The target is Gp11, with the sequence: MTEADLYPHLAHLAGGQVYPYVAPLLDGRPSVALPWVVFSLISSVSADVMGGQAESSVSVQIDVYAGTVTQARQIRQDAREAIMLLAPGSVSEMQDYIPENRCYRATLEFQVTV

The starting antibody Fv, numbered sequentially along each chain, was: VH: EVQLVESGGGLVQPGGSLRLSCAASGFTFGNLNVHWVRQAPGKGLEWVASIALPNGFTYYADSVKGRFTISADTSKNTAYLQMNSLRAEDTAVYYCARLTGPGYDSPEGYWGQGTLVTVSS VL: DIQMTQSPSSLSASVGDRVTITCRASQSISSYLAWYQQKPGKAPKLLIYSGSNLASGVPSRFSGSRSGTDFTLTISSLQPEDFATYYCQQHYPLPWTFGQGTKVEIK

Backbone model:
Amino acid sequence: MTEADLYPHLAHLAGGQVYPYVAPLLDGRPSVALPWVVFSLISSVSADVMGGQAESSVSVQIDVYAGTVTQARQIRQDAREAIMLLAPGSVSEMQDYIPENRCYRATLEFQVTV
Amino acid sequence: EVQLVESGGGLVQPGGSLRLSCAASGFTFGNLNVHWVRQAPGKGLEWVASIALPNGFTYYADSVKGRFTISADTSKNTAYLQMNSLRAEDTAVYYCARLTGPGYDSPEGYWGQGTLVTVSS
Amino acid sequence: DIQMTQSPSSLSASVGDRVTITCRASQSISSYLAWYQQKPGKAPKLLIYSGSNLASGVPSRFSGSRSGTDFTLTISSLQPEDFATYYCQQHYPLPWTFGQGTKVEIK
Repeated sequence: MTEADLYPHLAHLAGGQVYPYVAPLLDGRPSVALPWVVFSLISSVSADVMGGQAESSVSVQIDVYAGTVTQARQIRQDAREAIMLLAPGSVSEMQDYIPENRCYRATLEFQVTV
Repeated sequence: EVQLVESGGGLVQPGGSLRLSCAASGFTFGNLNVHWVRQAPGKGLEWVASIALPNGFTYYADSVKGRFTISADTSKNTAYLQMNSLRAEDTAVYYCARLTGPGYDSPEGYWGQGTLVTVSS
Repeated sequence: DIQMTQSPSSLSASVGDRVTITCRASQSISSYLAWYQQKPGKAPKLLIYSGSNLASGVPSRFSGSRSGTDFTLTISSLQPEDFATYYCQQHYPLPWTFGQGTKVEIK
């Protein structure tokens, strides 16, 4: 599973402002207006499963950046709904505030078995 | 004023190649998807290819996969469609477009005027 | 890919008529559907996005609605400039796909 495989599921979020790993930068700062979404393929772990065949688990993180926590949570909920076709496991959510960018972040992390 | 202008269309024999260009003005491509959509004479709209900018991901309709290549040069504010191994069924008006995504208003729904590609012996 | 099925493929109407065009998605697209108008020899023009939002500069006689995977474009009182072909397009997952079109003709 690659970034290009995941992107089509997310491309509709935040008015289309969806980027792998980092939003576009100008002079070290985000060059796009809020809201935007970043997604990351954090790790891939292979493990044996019933029947002796190896399975791989990919950990995915989606970070939503928005001007209010309500908007950040809503876009994260939209992201969660959009990835349901991937049969996500180990879903976790958290939120915080990013003082440097004066914005809220809502994070969705999940695993996909490939 | 936001404008998209296609160029590079023309008459070509089967098996030939053409390169279409889409020049943007009034905005930059940098953070938005660019699409090629075609319309055969008297027929409906068919999505052909997309490039996600600045990400660089490319996507193709099954009918053109392996024959067409979408690209962009953001320094020239121009997108391209390289069309190889052309067939008669590729005959169409080719539009460059910024198709609407969620939450967009009118600037995101712009289309160029189209450029005609005719593939015949 | 998500198939978009429009109906009818054509219709005849008079100025002042109420016109309804439907578009069905082959699977859920939430509310992410756009409507375009195309006149002969011209590029398509965006009318409606996200199912029901009017694009800038589009007359209020155009409206969009959704029921599940069924979407409707309504022209409340047809005007002479509204004789055109109309397309739906889903803008949920890539690749974004179009309906077959509906031609609205003068009766």

All structures and changes in binding described here were predicted, not measured.

The first trial made VH Pro102Thr and VL Tyr32Trp, replacing two residues that rested against target His12. The variant was predicted to bind more strongly than the starting design and became the parent sequence. VL Trp32 spanned target His12 and Asp78, while VH Thr102 only grazed target Gly15. VH Tyr104 also gained contact with target Ile75, and VL Ser30 a hydrogen bond to target Glu81. The larger ring may have helped engage this helix, though neither substitution was tested alone.

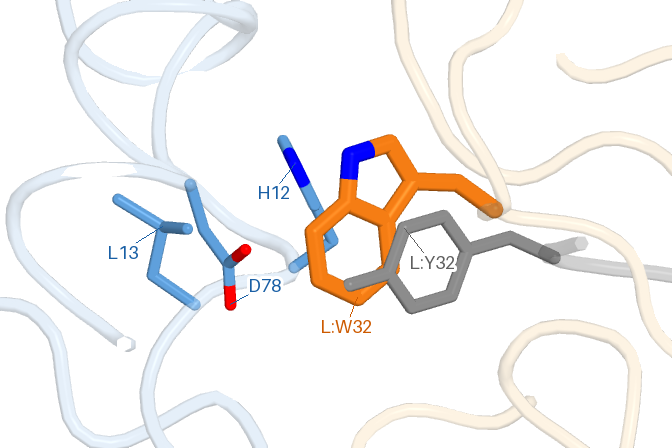
VL Tyr32Trp is shown with the old side chain gray, the new one orange, and target His12, Leu13 and Asp78 blue. Each close-up shows one of several predicted models, with close polar atoms joined by dashes; only those that persist from model to model count as bonds in the text.

Trial 2, VH Gly30Val/Asn31Trp/Gly101Glu, changed residues that lightly touched the target: the first at Pro24 and Val32, the second at Gln17 and Tyr19, and the third at His12, Gly15 and Gly16. The substitutions left the modelled binder holding on far less tightly. No reliable pose emerged, so crowding by the larger side chains was only a possible explanation.

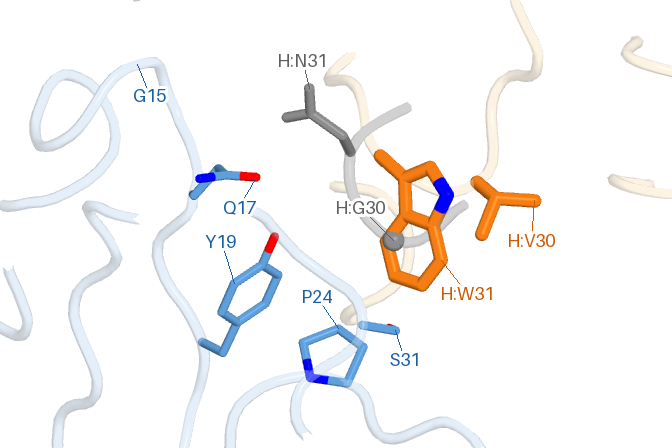
VH Gly30Val/Asn31Trp is shown with target Gln17, Tyr19 and Pro24.

Trial 3 paired VH Gly101Ser, beside target Gly15, with VL Tyr92Phe. The tyrosine had contacted target His12, Ala82 and Leu85 and hydrogen-bonded to the Ala82 backbone. In the prediction, the pair appeared to impair binding severely. With no dependable structure, the loss of glycine's compactness could not be separated from the loss of the tyrosine hydroxyl.

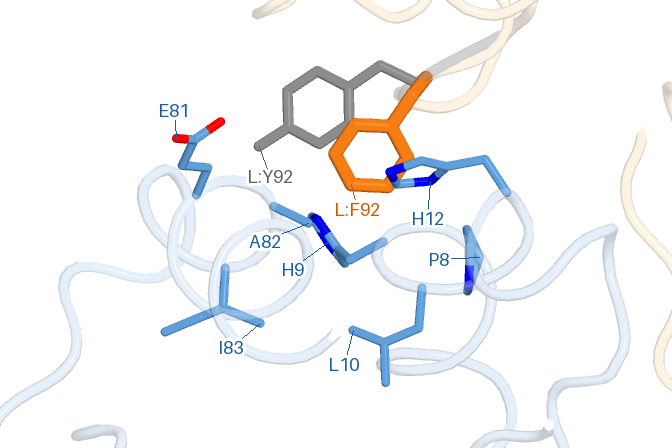
VL Tyr92Phe is overlaid on the parent pose near target His12 and Ala82.

Trial 4 revisited both positions with VH Gly101Arg/Tyr104Val and VL Tyr92Asn, also removing the ring that lay against target Ile75. Predicted binding strength was far lower than for the parent sequence. The binder could not be placed reliably, perhaps because it had lost two aromatic contacts and had to accommodate a long arginine.

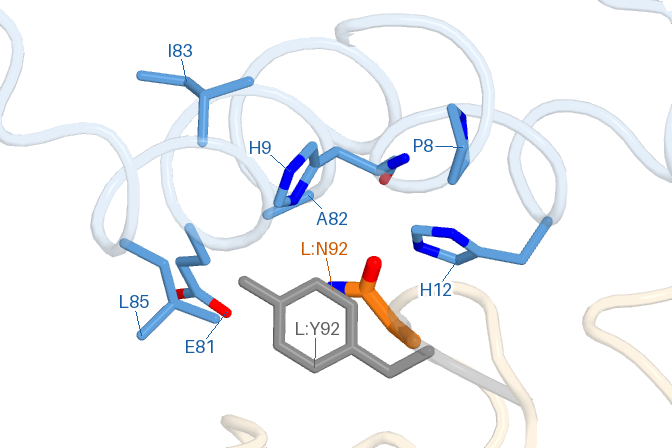
VL Tyr92Asn is shown with target His12, Ala82 and Leu85.

Trial 5 introduced VH Thr102Asp, near target Gly15, and VL Trp32Arg, where the indole had covered target His12 and Asp78. With these applied, computed binding was greatly reduced, and the pose was uncertain. Arginine might have been expected to pair with target Asp78, but a nearby opposite charge need not compensate for a broad ring.

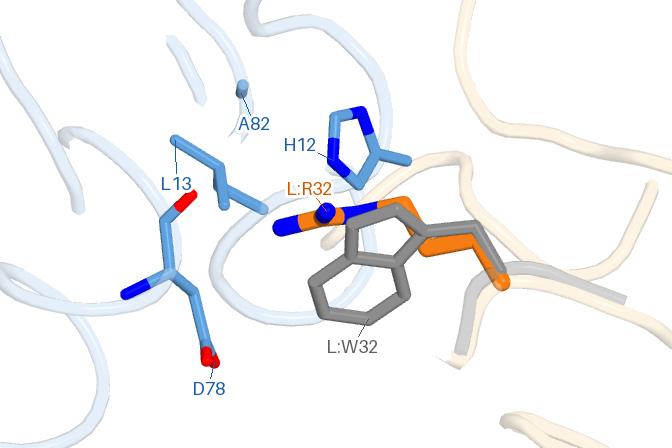
VL Trp32Arg is overlaid on the parent pose near target His12 and Asp78.

In trial 6, VH Gly30Gln/Arg98Ile, the glycine had brushed target Pro24 and Val32, while the arginine had no consistent target contact. The modelled variant seemed to bind less strongly than the parent sequence. Neither new residue engaged the target, and VH Pro54 lost its contact with target Pro24, suggesting an indirect effect on loop shape.

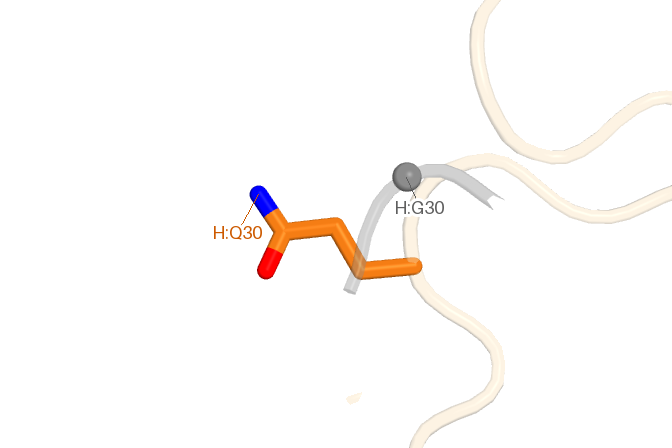
VH Gly30Gln is shown with the parent binder overlaid on the variant's pose.

Trial 7 combined VH Gly30Tyr, near target Pro24, with VL Tyr92Asp, replacing the ring against target His12, Ala82 and Leu85. This was predicted to leave the binder far less tightly bound. VH Tyr30 met target Pro24 as VH Pro54 lost it, and VH Asn55 gained a hydrogen bond to the target Val18 backbone. VL Asp92 hydrogen-bonded to target His9 and kept His12, but gave up Ala82 and Leu85. The new polar bonds probably could not repay the lost nonpolar packing.

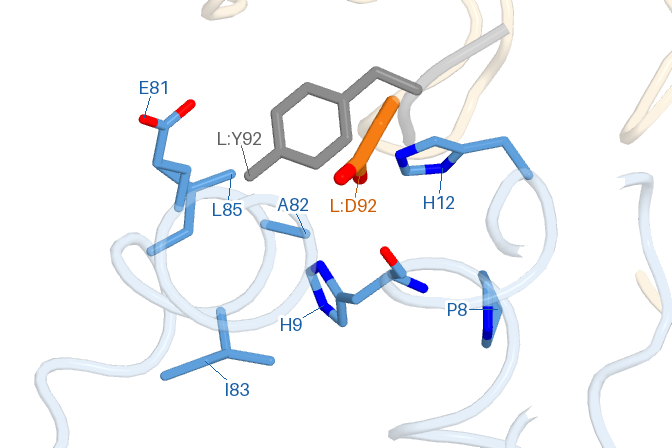
VL Tyr92Asp is shown with target His9, His12, Ala82 and Leu85.

Trial 8 was VH Phe57His/Tyr104Ile/Asp105Ser. The phenylalanine had nestled against target Glu3, Ala4, Tyr7 and Pro20, and the tyrosine against target Ile75, while the aspartate had no stable target partner. The substitutions appeared to impair computed binding greatly. No trustworthy pose resulted, though altering two aromatic contacts was a plausible cause.

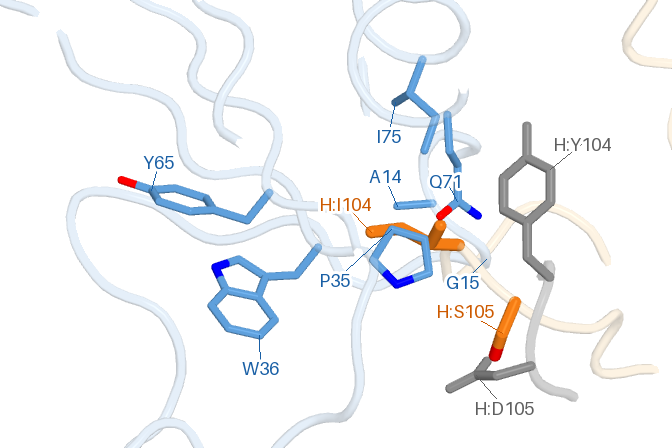
VH Tyr104Ile/Asp105Ser is overlaid on the parent pose near target Gly15, Gln71 and Ile75.

Trial 9 made VH Ala52Met/Phe57Ile, both against target Tyr7, and VL Trp32Thr, against target His12 and Asp78. Modelled binding strength seemed far lower than for the parent sequence. The new contacts could not be established, but short, branched side chains were probably poor replacements for flat rings, and methionine may have crowded target Tyr7.

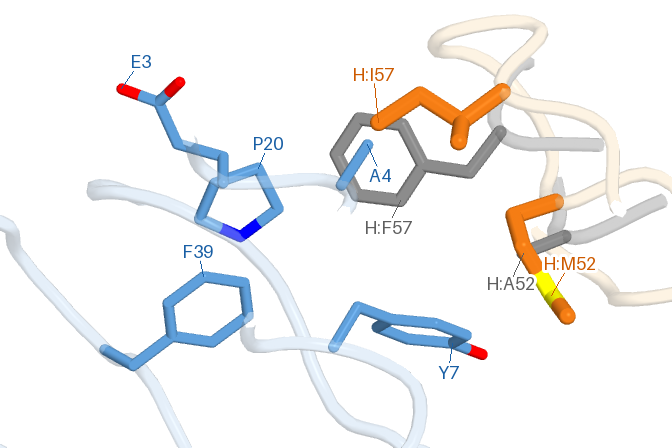
VH Ala52Met/Phe57Ile is overlaid on the parent pose near target Ala4, Tyr7 and Pro20.

Trial 10 made VH Phe57Trp/Tyr104Glu and VL Ser30His, changing the rings against target Tyr7 and Ile75 and the hydrogen bond to target Glu81. With these in place, expected binding was sharply reduced, with no convincing pose. Glutamate would presumably suit nonpolar Ile75 poorly, although either enlarged side chain could also have been responsible.

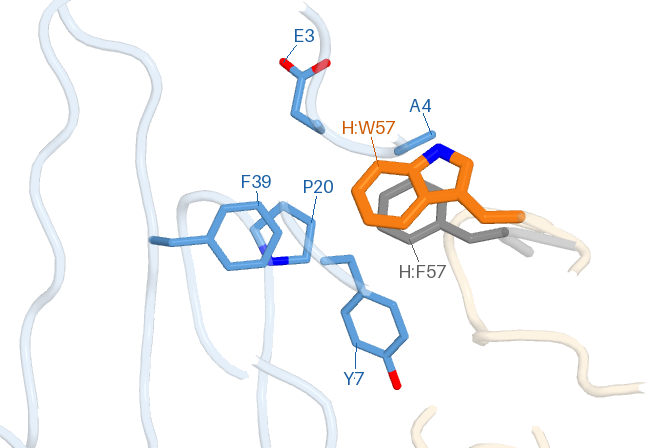
VH Phe57Trp is shown with target Glu3, Ala4, Tyr7 and Pro20.

Trial 11 joined VH Pro54Ser to VL His91Gly/Tyr92Phe. On the target, the proline had rested on Tyr19 and Pro24, the histidine had grazed His12, and the tyrosine had bridged His12, Ala82 and Leu85. The variant was predicted to bind far less strongly than the parent sequence. It docked differently, with VH Ser54 at target His9, Leu85 and Leu86, and VL Phe92 at target Tyr7 and Pro20. Removing a proline and adding a glycine may have loosened the loops that set the orientation.

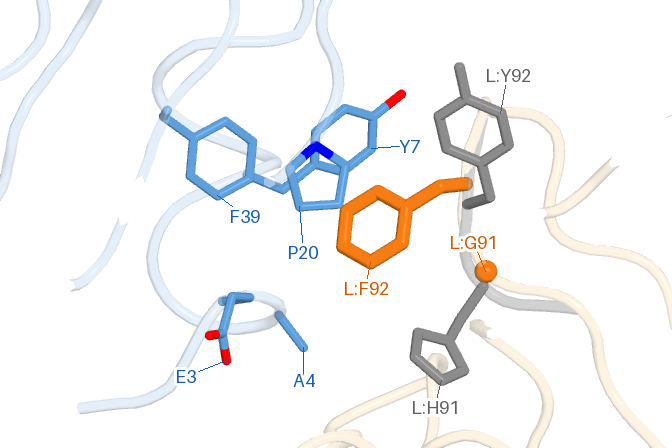
VL His91Gly/Tyr92Phe is shown near target Tyr7 and Pro20, with the parent binder overlaid on the variant's pose.

Trial 12, VL Tyr92Phe/Pro93Leu, changed the same tyrosine and a proline that leaned on target Leu85. The pair left the modelled binder holding the target more tightly, and this became the parent sequence. VL Phe92 kept target His12 and Ala82, and its backbone hydrogen-bonded to His12, while VL Leu93 covered target Pro8 and His9. VL Leu94 gained contact with target Tyr7 and a backbone-to-backbone hydrogen bond with Pro8, and VH Tyr104 hydrogen-bonded to target Asp78. Replacing the proline may have let the loop settle against the target helix. Since VL Phe92 was acceptable here, suspicion in trials 3 and 11 shifted toward its companions.

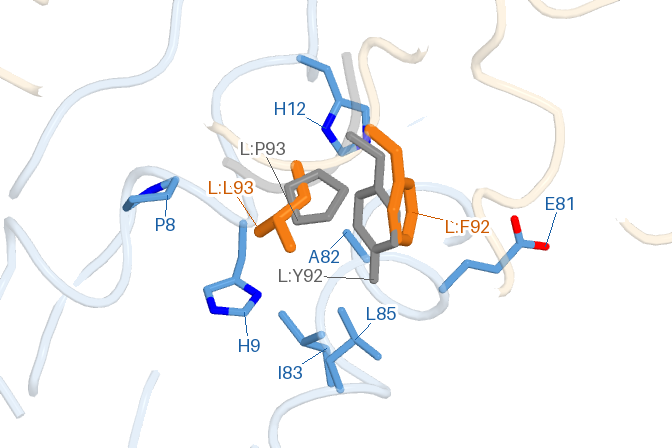
VL Tyr92Phe/Pro93Leu is shown with target Pro8, His9, His12 and Ala82.

In trial 13, VH Thr102Phe/Gly103Arg, the threonine had skimmed target His12 and Gly15, and the glycine had no lasting contact. The pair appeared to have little effect on predicted binding and was not kept. VH Phe102 found no steady partner and VH Arg103 only brushed target Asp78, so the extra bulk apparently added little.

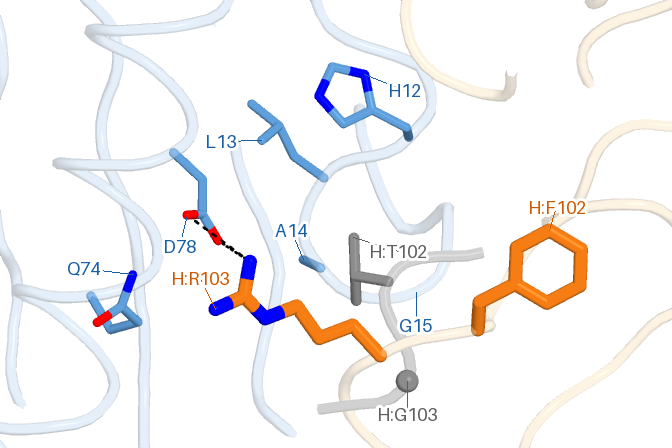
VH Thr102Phe/Gly103Arg is shown with target His12, Gly15 and Asp78.

Trial 14 made VH Asn55Val/Gly103Arg and VL Trp96Tyr. The asparagine had touched target Pro20, the glycine nothing consistently, and the tryptophan target Ala11 and His12. Computed binding strength was higher than for the parent sequence, and all three were carried forward. VH Val55 offered target Pro20 a nonpolar surface, VH Arg103 formed a salt bridge with target Asp78, and VL Tyr96 hydrogen-bonded to the target His12 backbone. These presumably outweighed VH Phe57 losing target Pro20 and VH Tyr104 losing its bond to target Asp78. Given trial 13, any benefit from the arginine probably depended on its surroundings.

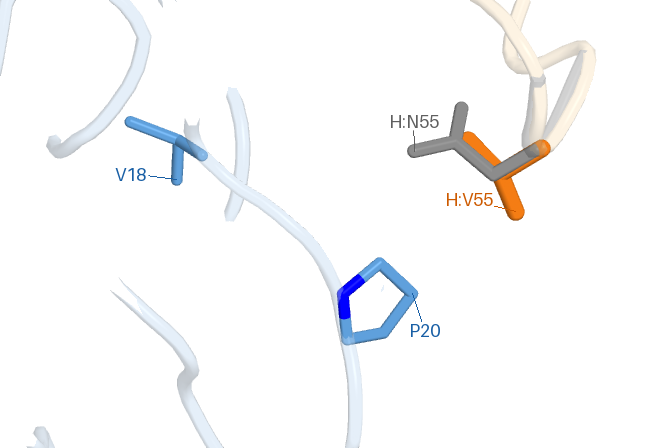
VH Asn55Val is shown with target Val18 and Pro20.

Trial 15, VH Phe57Arg/Gly101Leu, replaced the ring on target Glu3, Ala4 and Tyr7 and the glycine just touching target His12. With these applied, predicted binding was greatly reduced. No reliable pose emerged, as with every earlier substitution at either position, suggesting strict shape requirements at one or both.

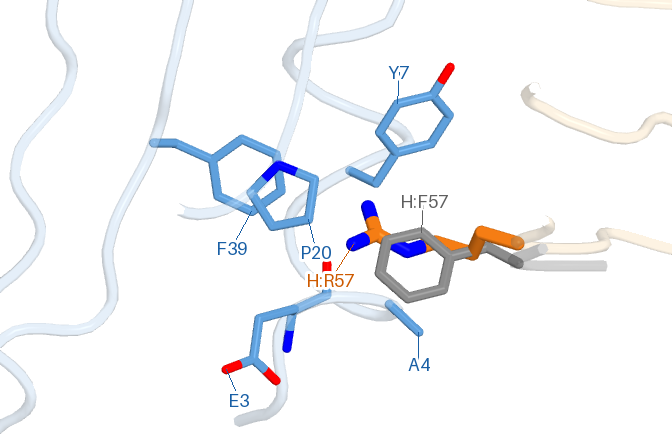
VH Phe57Arg is overlaid on the parent pose near target Glu3, Ala4 and Tyr7.

Trial 16 made VH Asp105Ser and VL Phe92Ser/Leu93Pro. On the target, the aspartate had contacted Gly15, the phenylalanine His12, Glu81 and Ala82, and the leucine Pro8 and His9. The modelled variant seemed to bind less strongly than the parent sequence. VL Ser92 hydrogen-bonded to target His12 and the His9 backbone, VL Pro93 met target His9 and Leu85, and VH Ser105 only grazed target Gly15. Despite added VH contacts elsewhere, losing the ring and the bond from VL Tyr96 to target His12 probably cost more.

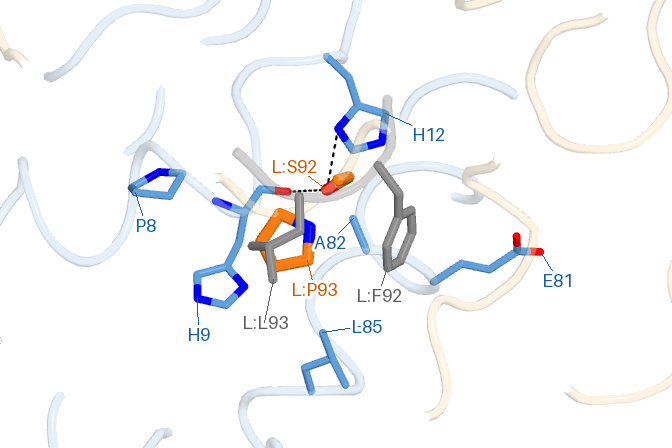
VL Phe92Ser/Leu93Pro is shown with target Pro8, His9, His12 and Leu85.

The best design came from trial 14. It carried VH Asn55Val/Pro102Thr/Gly103Arg and VL Tyr32Trp/Tyr92Phe/Pro93Leu/Trp96Tyr, and was predicted to bind far more strongly than the start. Its sequence was: VH: EVQLVESGGGLVQPGGSLRLSCAASGFTFGNLNVHWVRQAPGKGLEWVASIALPVGFTYYADSVKGRFTISADTSKNTAYLQMNSLRAEDTAVYYCARLTGTRYDSPEGYWGQGTLVTVSS VL: DIQMTQSPSSLSASVGDRVTITCRASQSISSWLAWYQQKPGKAPKLLIYSGSNLASGVPSRFSGSRSGTDFTLTISSLQPEDFATYYCQQHFLLPYTFGQGTKVEIK

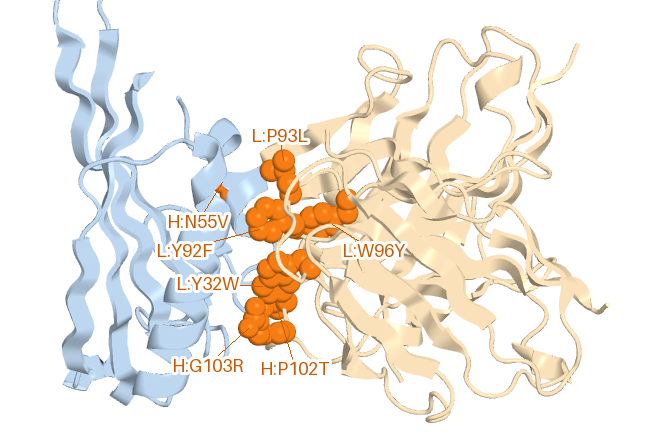
The final complex is shown with the target pale blue, the binder pale orange and the substituted side chains as orange spheres.

The predictions favored aromatic residues around target His12: tryptophan at VL 32, phenylalanine at VL 92 and tyrosine at VL 96. They also favored leucines at VL 93 and 94 against target Pro8, and nonpolar VH Pro54 and Val55 over target Tyr19, Pro20 and Pro24, with VH Asn33, Ala52, Phe57 and Tyr59 retained around target Tyr7. The target helix bearing Gln74, Asp78 and Glu81 suited polar partners, respectively VH Tyr104, VH Arg103 and VL Ser30.

The predictions disfavored enlarging VH Gly30 or Gly101, replacing VH Phe57 or Tyr104, and putting nonaromatic residues at VL 32 or 92. Because substitutions always came in groups, these preferences were inferred, but new hydrogen bonds tended to be favored only when the aromatic packing around them was preserved.